# An antibody Fv against a ParE-like toxin domain

## The covered surface

The binder covered an N-terminal strand of its target, the helices that follow it, and a patch formed by a later strand and helix. This surface mixes hydrophobic side chains with charged ones. The target was a ParE-like toxin domain-containing protein from Gammaproteobacteria. All structures and binding outcomes described here came from computation, and none was measured.

Target: MMKLIIQGLDSIPRYLRKKAKKEALQLSRSPESNRRWKKMHSKKGMIRSKINRSYRLVVCCSDIKTGPYFAMSHAEFDRRYS

Starting Fv: VH: QVQLQESGPGLVKPSETLSLTCTVSGGSSSGSRNYWGWIRQPPGKGLEWIGSIYTNEFTLYNPSLKSRVTISVDTSKNQFSLKMNSMTAADTAVYYCARNDLIEDDDGFYDGRFLFDYWGQGTLVTVSS VL: QSALTQPPSVSGAPGQRVAISCTGSSAKVFDGNNVHWYQQLPRTAPKLLIYGDDKRPSGVPDRFSGSQSGTSASLVITGLQPEDEADYFCQSLDGSGFSTVFGTGTKVTVL

Predicted starting complex, target first:
Amino acid sequence: MMKLIIQGLDSIPRYLRKKAKKEALQLSRSPESNRRWKKMHSKKGMIRSKINRSYRLVVCCSDIKTGPYFAMSHAEFDRRYS
Amino acid sequence: QVQLQESGPGLVKPSETLSLTCTVSGGSSSGSRNYWGWIRQPPGKGLEWIGSIYTNEFTLYNPSLKSRVTISVDTSKNQFSLKMNSMTAADTAVYYCARNDLIEDDDGFYDGRFLFDYWGQGTLVTVSS
Amino acid sequence: QSALTQPPSVSGAPGQRVAISCTGSSAKVFDGNNVHWYQQLPRTAPKLLIYGDDKRPSGVPDRFSGSQSGTSASLVITGLQPEDEADYFCQSLDGSGFSTVFGTGTKVTVL
Repeated sequence: MMKLIIQGLDSIPRYLRKKAKKEALQLSRSPESNRRWKKMHSKKGMIRSKINRSYRLVVCCSDIKTGPYFAMSHAEFDRRYS
Repeated sequence: QVQLQESGPGLVKPSETLSLTCTVSGGSSSGSRNYWGWIRQPPGKGLEWIGSIYTNEFTLYNPSLKSRVTISVDTSKNQFSLKMNSMTAADTAVYYCARNDLIEDDDGFYDGRFLFDYWGQGTLVTVSS
Repeated sequence: QSALTQPPSVSGAPGQRVAISCTGSSAKVFDGNNVHWYQQLPRTAPKLLIYGDDKRPSGVPDRFSGSQSGTSASLVITGLQPEDEADYFCQSLDGSGFSTVFGTGTKVTVL
């Protein structure tokens, strides 16, 4: 069975890493019903989710099934996509 | 078995742009989840990571070089490339391309922790007027 | 701190044990399974020697071993041989999760 690729987990606190993995897995399995993921105005074809107020998870729409998903701080997200 | 080969000019004038290509051969090209990186080594000195590419939409760069580096991939040609603007004598180095492999973690997820398991032979780029 | 600190050189006689330290400024850079070691023989490309702190790729002798603790990692060579004379580099994340740094490098001399 294909397993998900997730990058940048070391940039978020350990206690949030299981949640980030769960968010990615839920989207991969049920992409059309997931309301936690939002389109990104600055980057067409990409979507993001809030892990919490301080951390984000990002994926390209074409990669939802297998990744790569990218976990990052809110500051890094703003730096890359604002 | 994966093989990597750098190609490009060995001499670049100051202020010009370096353009290198890495050609990937061997191994499976279909369904592969390998990523690619560029690393350089000034003569007699240590290794410096330049950047790694996951997709054309997601590339990581060394912060000290980010303003002048672009990495891209052309999967139809099994190639990836490096462009570095505004070259100076300090950029004289051997440039390596490498495979950035994935590591499976304890939960069965794959994570690219910058593992460079196959390297090209390297190409010397000299910046001189 | 962007670079990992290694001793510039270590030496040993054939058959002896040498250890190479790799020290970062933060425990975050040594957060398990993220330190790699490369051997670079003269005039050759680096070769992966140890990955994920302590794992050996196929073909690397078991006299090479790695470990990680706190803000430090170590490469140990037992049974030192003349062909082990090379430069050794550690590598880890830089604490951001989105870039990597190499160590300053250690030249191993076999006496």

Binder residues are marked HC (heavy chain) or LC (light chain) and numbered sequentially along each chain, not by an antibody scheme. Unmarked residues belong to the target. Each step made one or two swaps in the parent sequence, the best design up to that point.

## CDR-L3 and the start of the strand

Step 1 was LC G97→L, at a CDR-L3 glycine that grazed G8 and S11. The change was predicted to hurt binding severely and was dropped. No reliable pose emerged, so the cause was uncertain, but the loop may need glycine's small size or backbone freedom.

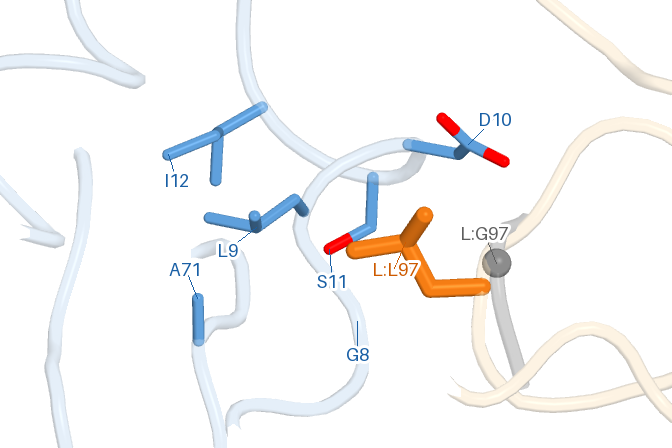
LC G97→L, overlaid on the earlier pose near G8, D10, S11 and A71, with the old side chain gray, the new one orange and target residues blue. Each close-up shows one of several predicted models, with close polar atoms joined by dashes; the text follows the consensus of the predictions, so the two can differ.

Step 2 made HC E104→D + LC L93→Y. The CDR-H3 glutamate had formed a salt bridge with K3, and the CDR-L3 leucine had rested on D10. With both swaps in place, predicted binding was stronger, and the variant became the parent sequence. Aspartate kept the bridge and also packed against K3, tyrosine stayed on D10, and HC G108 gained a backbone hydrogen bond with L4. The shorter acid may have drawn the loop closer, although neither swap was tested alone.

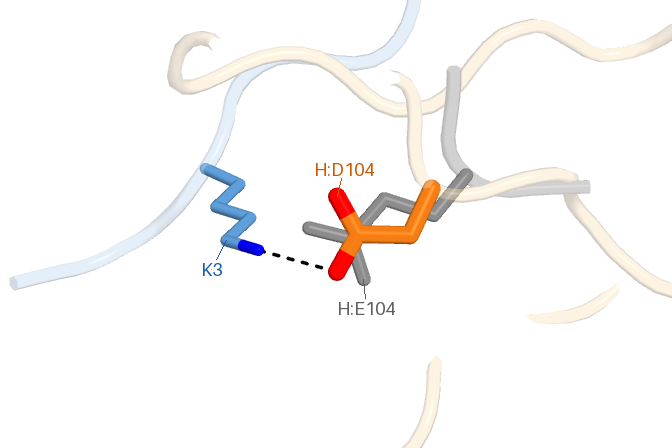
HC E104→D beside K3.

Step 3 made HC R33→W + HC D111→L. The CDR-H1 arginine had packed on I5 and hydrogen-bonded to the G67 backbone, while the CDR-H3 aspartate lay near the like-charged D10. Predicted affinity was maintained, and the parent sequence stayed. Tryptophan lay on P68 instead, and leucine only brushed I6 and L9. Relief of charge repulsion may have offset the lost arginine contacts.

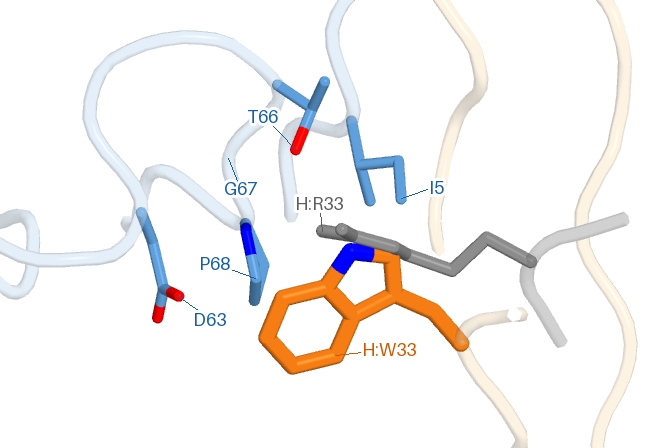
HC R33→W with I5, G67 and P68.

## The heavy-chain loops around Q7

Step 4 was HC G112→V, where the CDR-H3 glycine's backbone had hydrogen-bonded to I6 and Q7. The model indicated an improvement, and the swap was carried forward. Valine kept the I6 bond and packed on Q7. HC Y54 left Q7 and F70, and HC D111 no longer sat close to D10. Valine favors extended backbones, so it plausibly suited the strand pairing while adding contact surface.

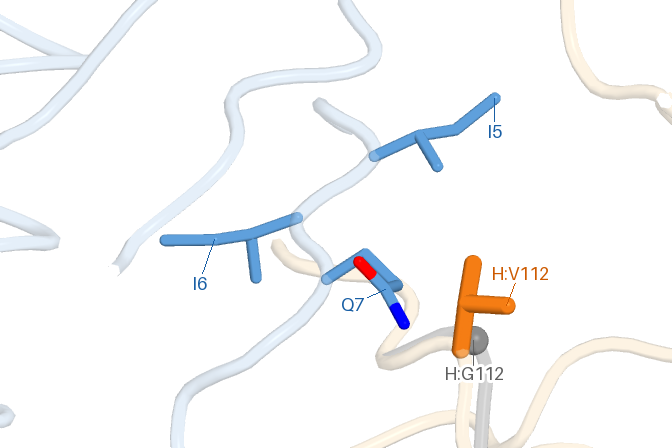
HC G112→V alongside I5, I6 and Q7.

Step 5 made HC Y110→T + HC F114→L in CDR-H3. The tyrosine had covered K3 and I5 and shared backbone bonds with L4 and I6; the phenylalanine had just reached Q7. The prediction flagged a large affinity loss, and both swaps were discarded. Threonine kept the backbone bonds and I5 but lost K3, and leucine made no lasting contact. The HC D104–K3 and LC D31–R14 salt bridges also disappeared. Strand pairing was apparently insufficient without the surrounding side-chain contacts.

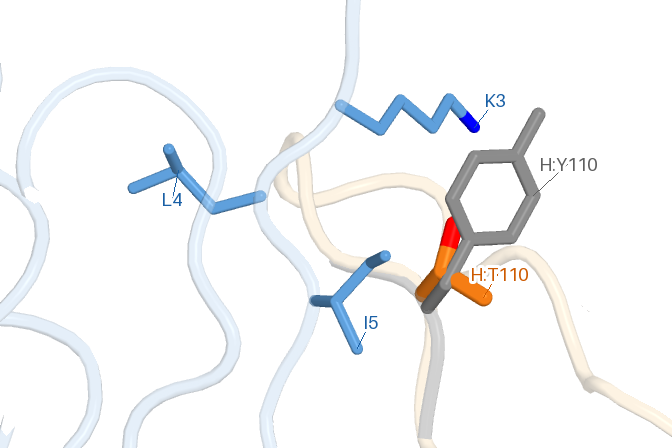
HC Y110→T with K3, L4 and I5.

Step 6 made HC L60→F + HC D111→V. The CDR-H2 leucine had skimmed Q7 and R80, and the aspartate had skimmed I6, Q7 and L9. For this variant, computed affinity improved greatly, making it the new parent sequence. Phenylalanine packed on Q7 and F70, valine packed on L9, and HC R113 regained a salt bridge with D10. Both swaps probably turned loose contact into close packing, though their shares could not be separated.

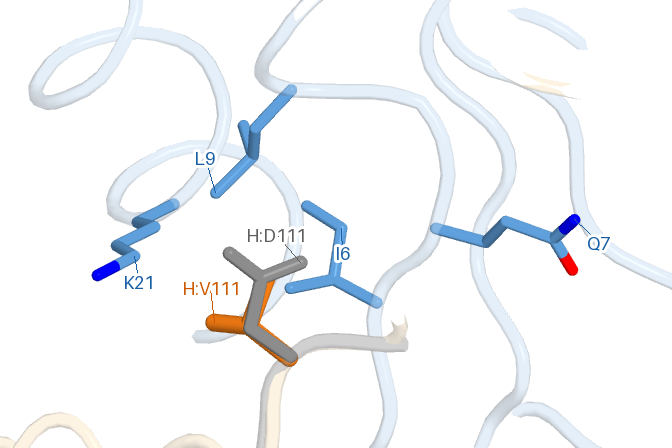
HC D111→V among I6, Q7, L9 and K21.

Step 7 made HC F114→Y + LC T100→R. The phenylalanine had lightly touched Q7, and the CDR-L3 threonine had no stable target contact. The change was predicted to weaken binding sharply and was not kept. Tyrosine packed on Q7 and G8, while arginine found no partner. HC Y54 and HC L102 lost I5, and HC R113 lost its D10 bridge, suggesting that the new packing displaced more useful contacts.

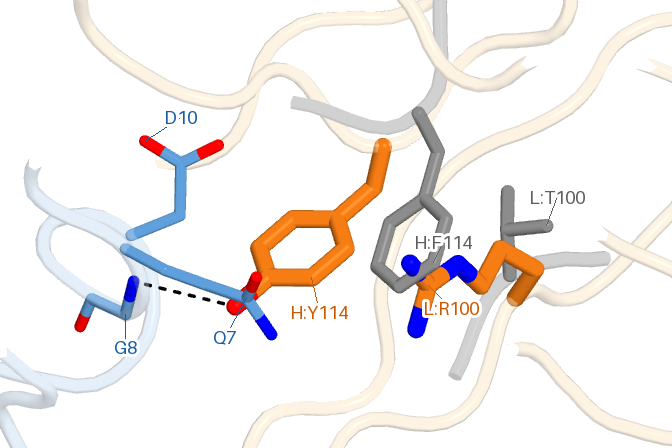
HC F114→Y + LC T100→R near Q7, G8 and D10.

## The F70 patch and the D10 helix

Step 8 made HC F58→I + LC N34→Y. The CDR-H2 phenylalanine had lain on F70, and the CDR-L1 asparagine on D10. With these in place, modelled binding was about the same, so the parent sequence was retained. Isoleucine moved to P68, and tyrosine only grazed D10 and R14. New contacts from LC G32 to R17 and LC Y93 to S11 appeared, but whether they compensated was unclear.

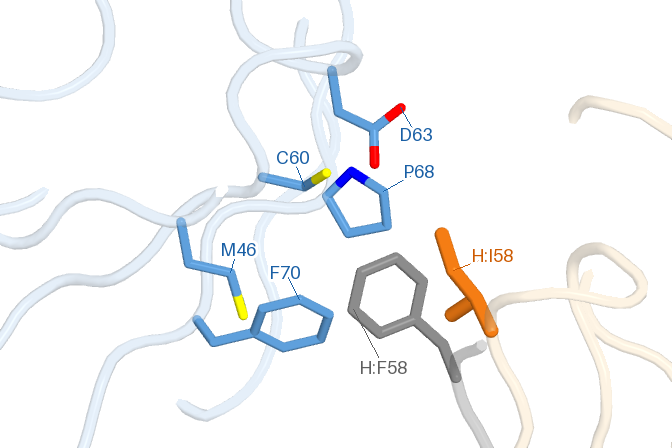
HC F58→I with M46, P68 and F70.

Step 9 made HC Y35→F + HC F58→I. The CDR-H1 tyrosine had hydrogen-bonded to Q7, and the phenylalanine had packed on F70. Predicted affinity decreased steeply, and the variant was set aside. HC F35 packed on P68 and F70, isoleucine met M46 and F70, and HC V111 lost L9. Because HC F58→I had been tolerated in step 8, the missing tyrosine hydroxyl was the likelier cause, though it was not isolated.

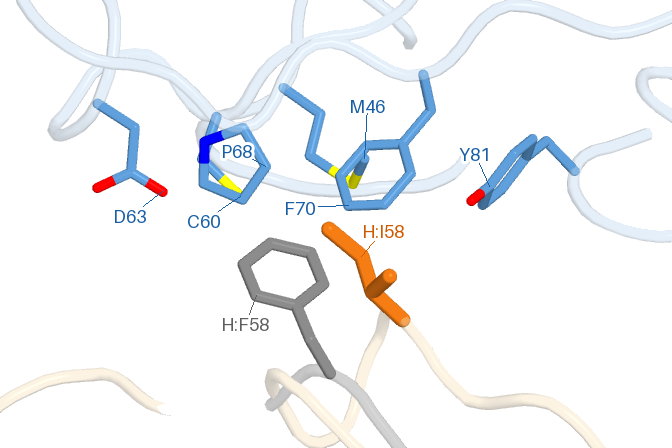
HC F58→I amid M46, C60, P68 and F70.

Step 10 was LC N34→Y alone, replacing the asparagine that rested on D10. The model indicated a severe impairment, and the swap was rejected. Tyrosine held no consistent target contact, perhaps because its ring fitted poorly beside D10. The contacts did not explain why it had been tolerated alongside HC F58→I.

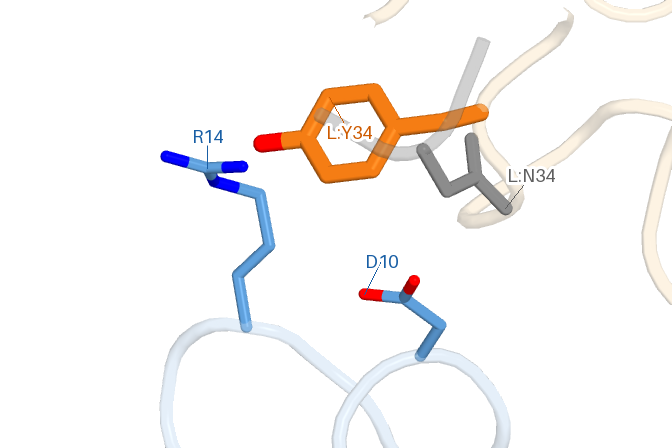
LC N34→Y near D10 and R14.

Step 11 made HC N56→R + LC F98→L. The CDR-H2 asparagine had no regular target contact, whereas the CDR-L3 phenylalanine spanned Q7, F70, M72, E76 and R80. The prediction suggested little effect on affinity, and the parent sequence stood. Arginine remained unpaired, and leucine covered S11, F70 and E76. New contacts, including an HC E57–K43 salt bridge, may have balanced the reduced coverage.

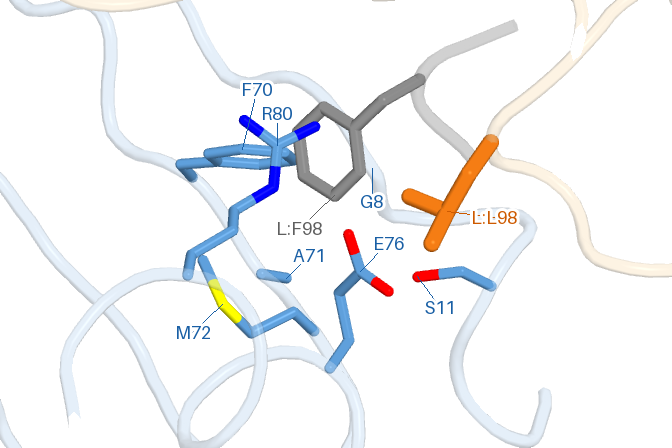
LC F98→L with S11, F70, M72, E76 and R80.

Step 12 made HC N56→R + LC N34→Y, replacing the unengaged asparagine and the one on D10. For this variant, computed affinity declined markedly, and it was abandoned. Arginine formed a salt bridge with D63, but tyrosine again lacked a stable contact. The result resembled step 10, implying that the new bridge could not make up for the tyrosine.

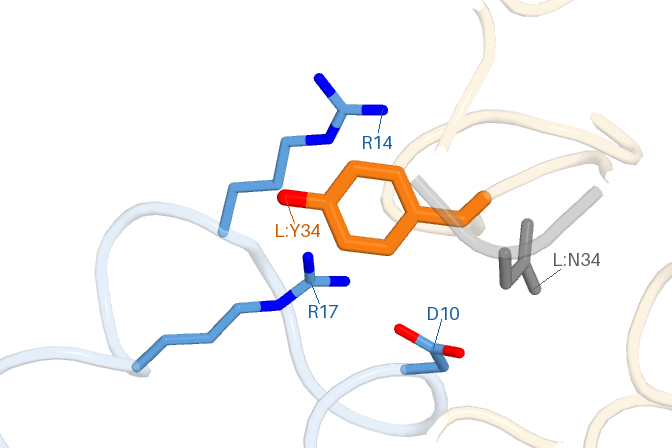
LC N34→Y with D10, R14 and R17.

## The K21 helix and the Q7 region

Step 13 made HC D105→E + LC G95→S. The CDR-H3 aspartate had formed a salt bridge with K21, and the CDR-L3 glycine had brushed S11. The change was predicted to hurt binding badly and was not adopted. Glutamate kept the bridge, and serine had no persistent contact. These small differences did not account for the loss, although removing glycine may have strained the loop.

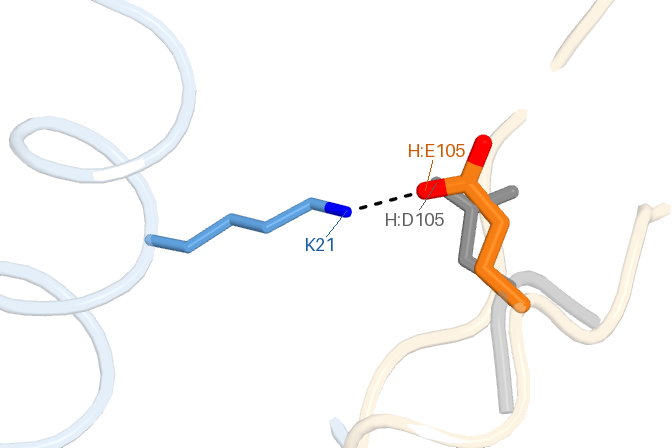
HC D105→E beside K21.

Step 14 made HC F60→Y + HC F109→G. HC F60 had packed on Q7 and F70, and HC F109, in CDR-H3, had nestled among L4, I6, K21, A24 and L25. With both replaced, predicted binding was far weaker, and the parent sequence was kept. The model found no dependable pose. Emptying the hydrophobic site between strand and helix seemed the likelier cause, but the added hydroxyl could have contributed.

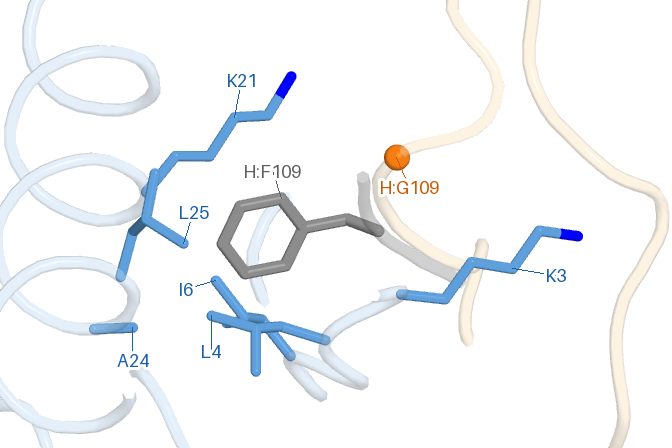
HC F109→G with L4, I6, K21, A24 and L25.

Step 15 made HC Y35→M + HC F60→L, replacing the tyrosine bonded to Q7 and the phenylalanine on Q7 and F70. Predicted affinity fell heavily, and neither swap was kept. Methionine made no sustained contact, and leucine only skimmed Q7 and R80. HC Y54 shifted from I5 to Q7 and F70, apparently without compensating. The result fitted the earlier hints that both original side chains mattered.

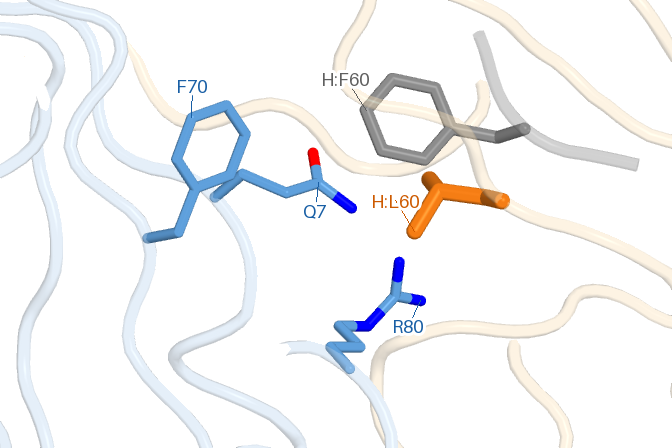
HC F60→L with Q7, F70 and R80.

## The interface as a whole

The best design came from step 6 and carried HC L60→F + HC E104→D + HC D111→V + HC G112→V + LC L93→Y. It was predicted to bind far better than the starting Fv, with a confidently modelled interface.

Final Fv: VH: QVQLQESGPGLVKPSETLSLTCTVSGGSSSGSRNYWGWIRQPPGKGLEWIGSIYTNEFTFYNPSLKSRVTISVDTSKNQFSLKMNSMTAADTAVYYCARNDLIDDDDGFYVVRFLFDYWGQGTLVTVSS VL: QSALTQPPSVSGAPGQRVAISCTGSSAKVFDGNNVHWYQQLPRTAPKLLIYGDDKRPSGVPDRFSGSQSGTSASLVITGLQPEDEADYFCQSYDGSGFSTVFGTGTKVTVL

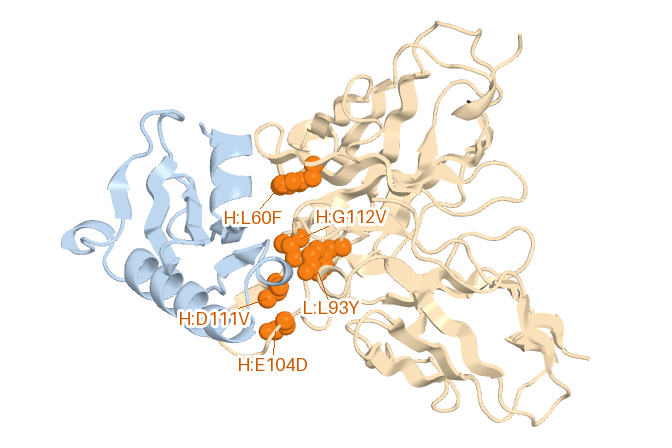
The final complex, with the target pale blue, the binder pale orange and side chains that differ from the start as orange spheres.

The predictions favored a CDR-H3 paired with the target backbone at L4 and I6, with aromatics at HC 109 and HC 110 and valines at HC 111 and HC 112, against L9 and Q7. Around Q7 and F70, they favored phenylalanine at HC 60 and a hydrogen-bonding tyrosine at HC 35. Complementary charges lined the site: aspartates at HC 104, HC 105, HC 107 and LC 31 faced K3, K21 and R14, while HC R113 faced D10. LC N34 and LC Y93 also packed on D10.

The predictions argued against leucine at LC 97 and, in most combinations, tyrosine at LC 34. On the weaker evidence of paired swaps, they also disfavored removing the rings at HC 60, HC 109 or HC 110, losing the HC 35 hydroxyl, or altering HC F114.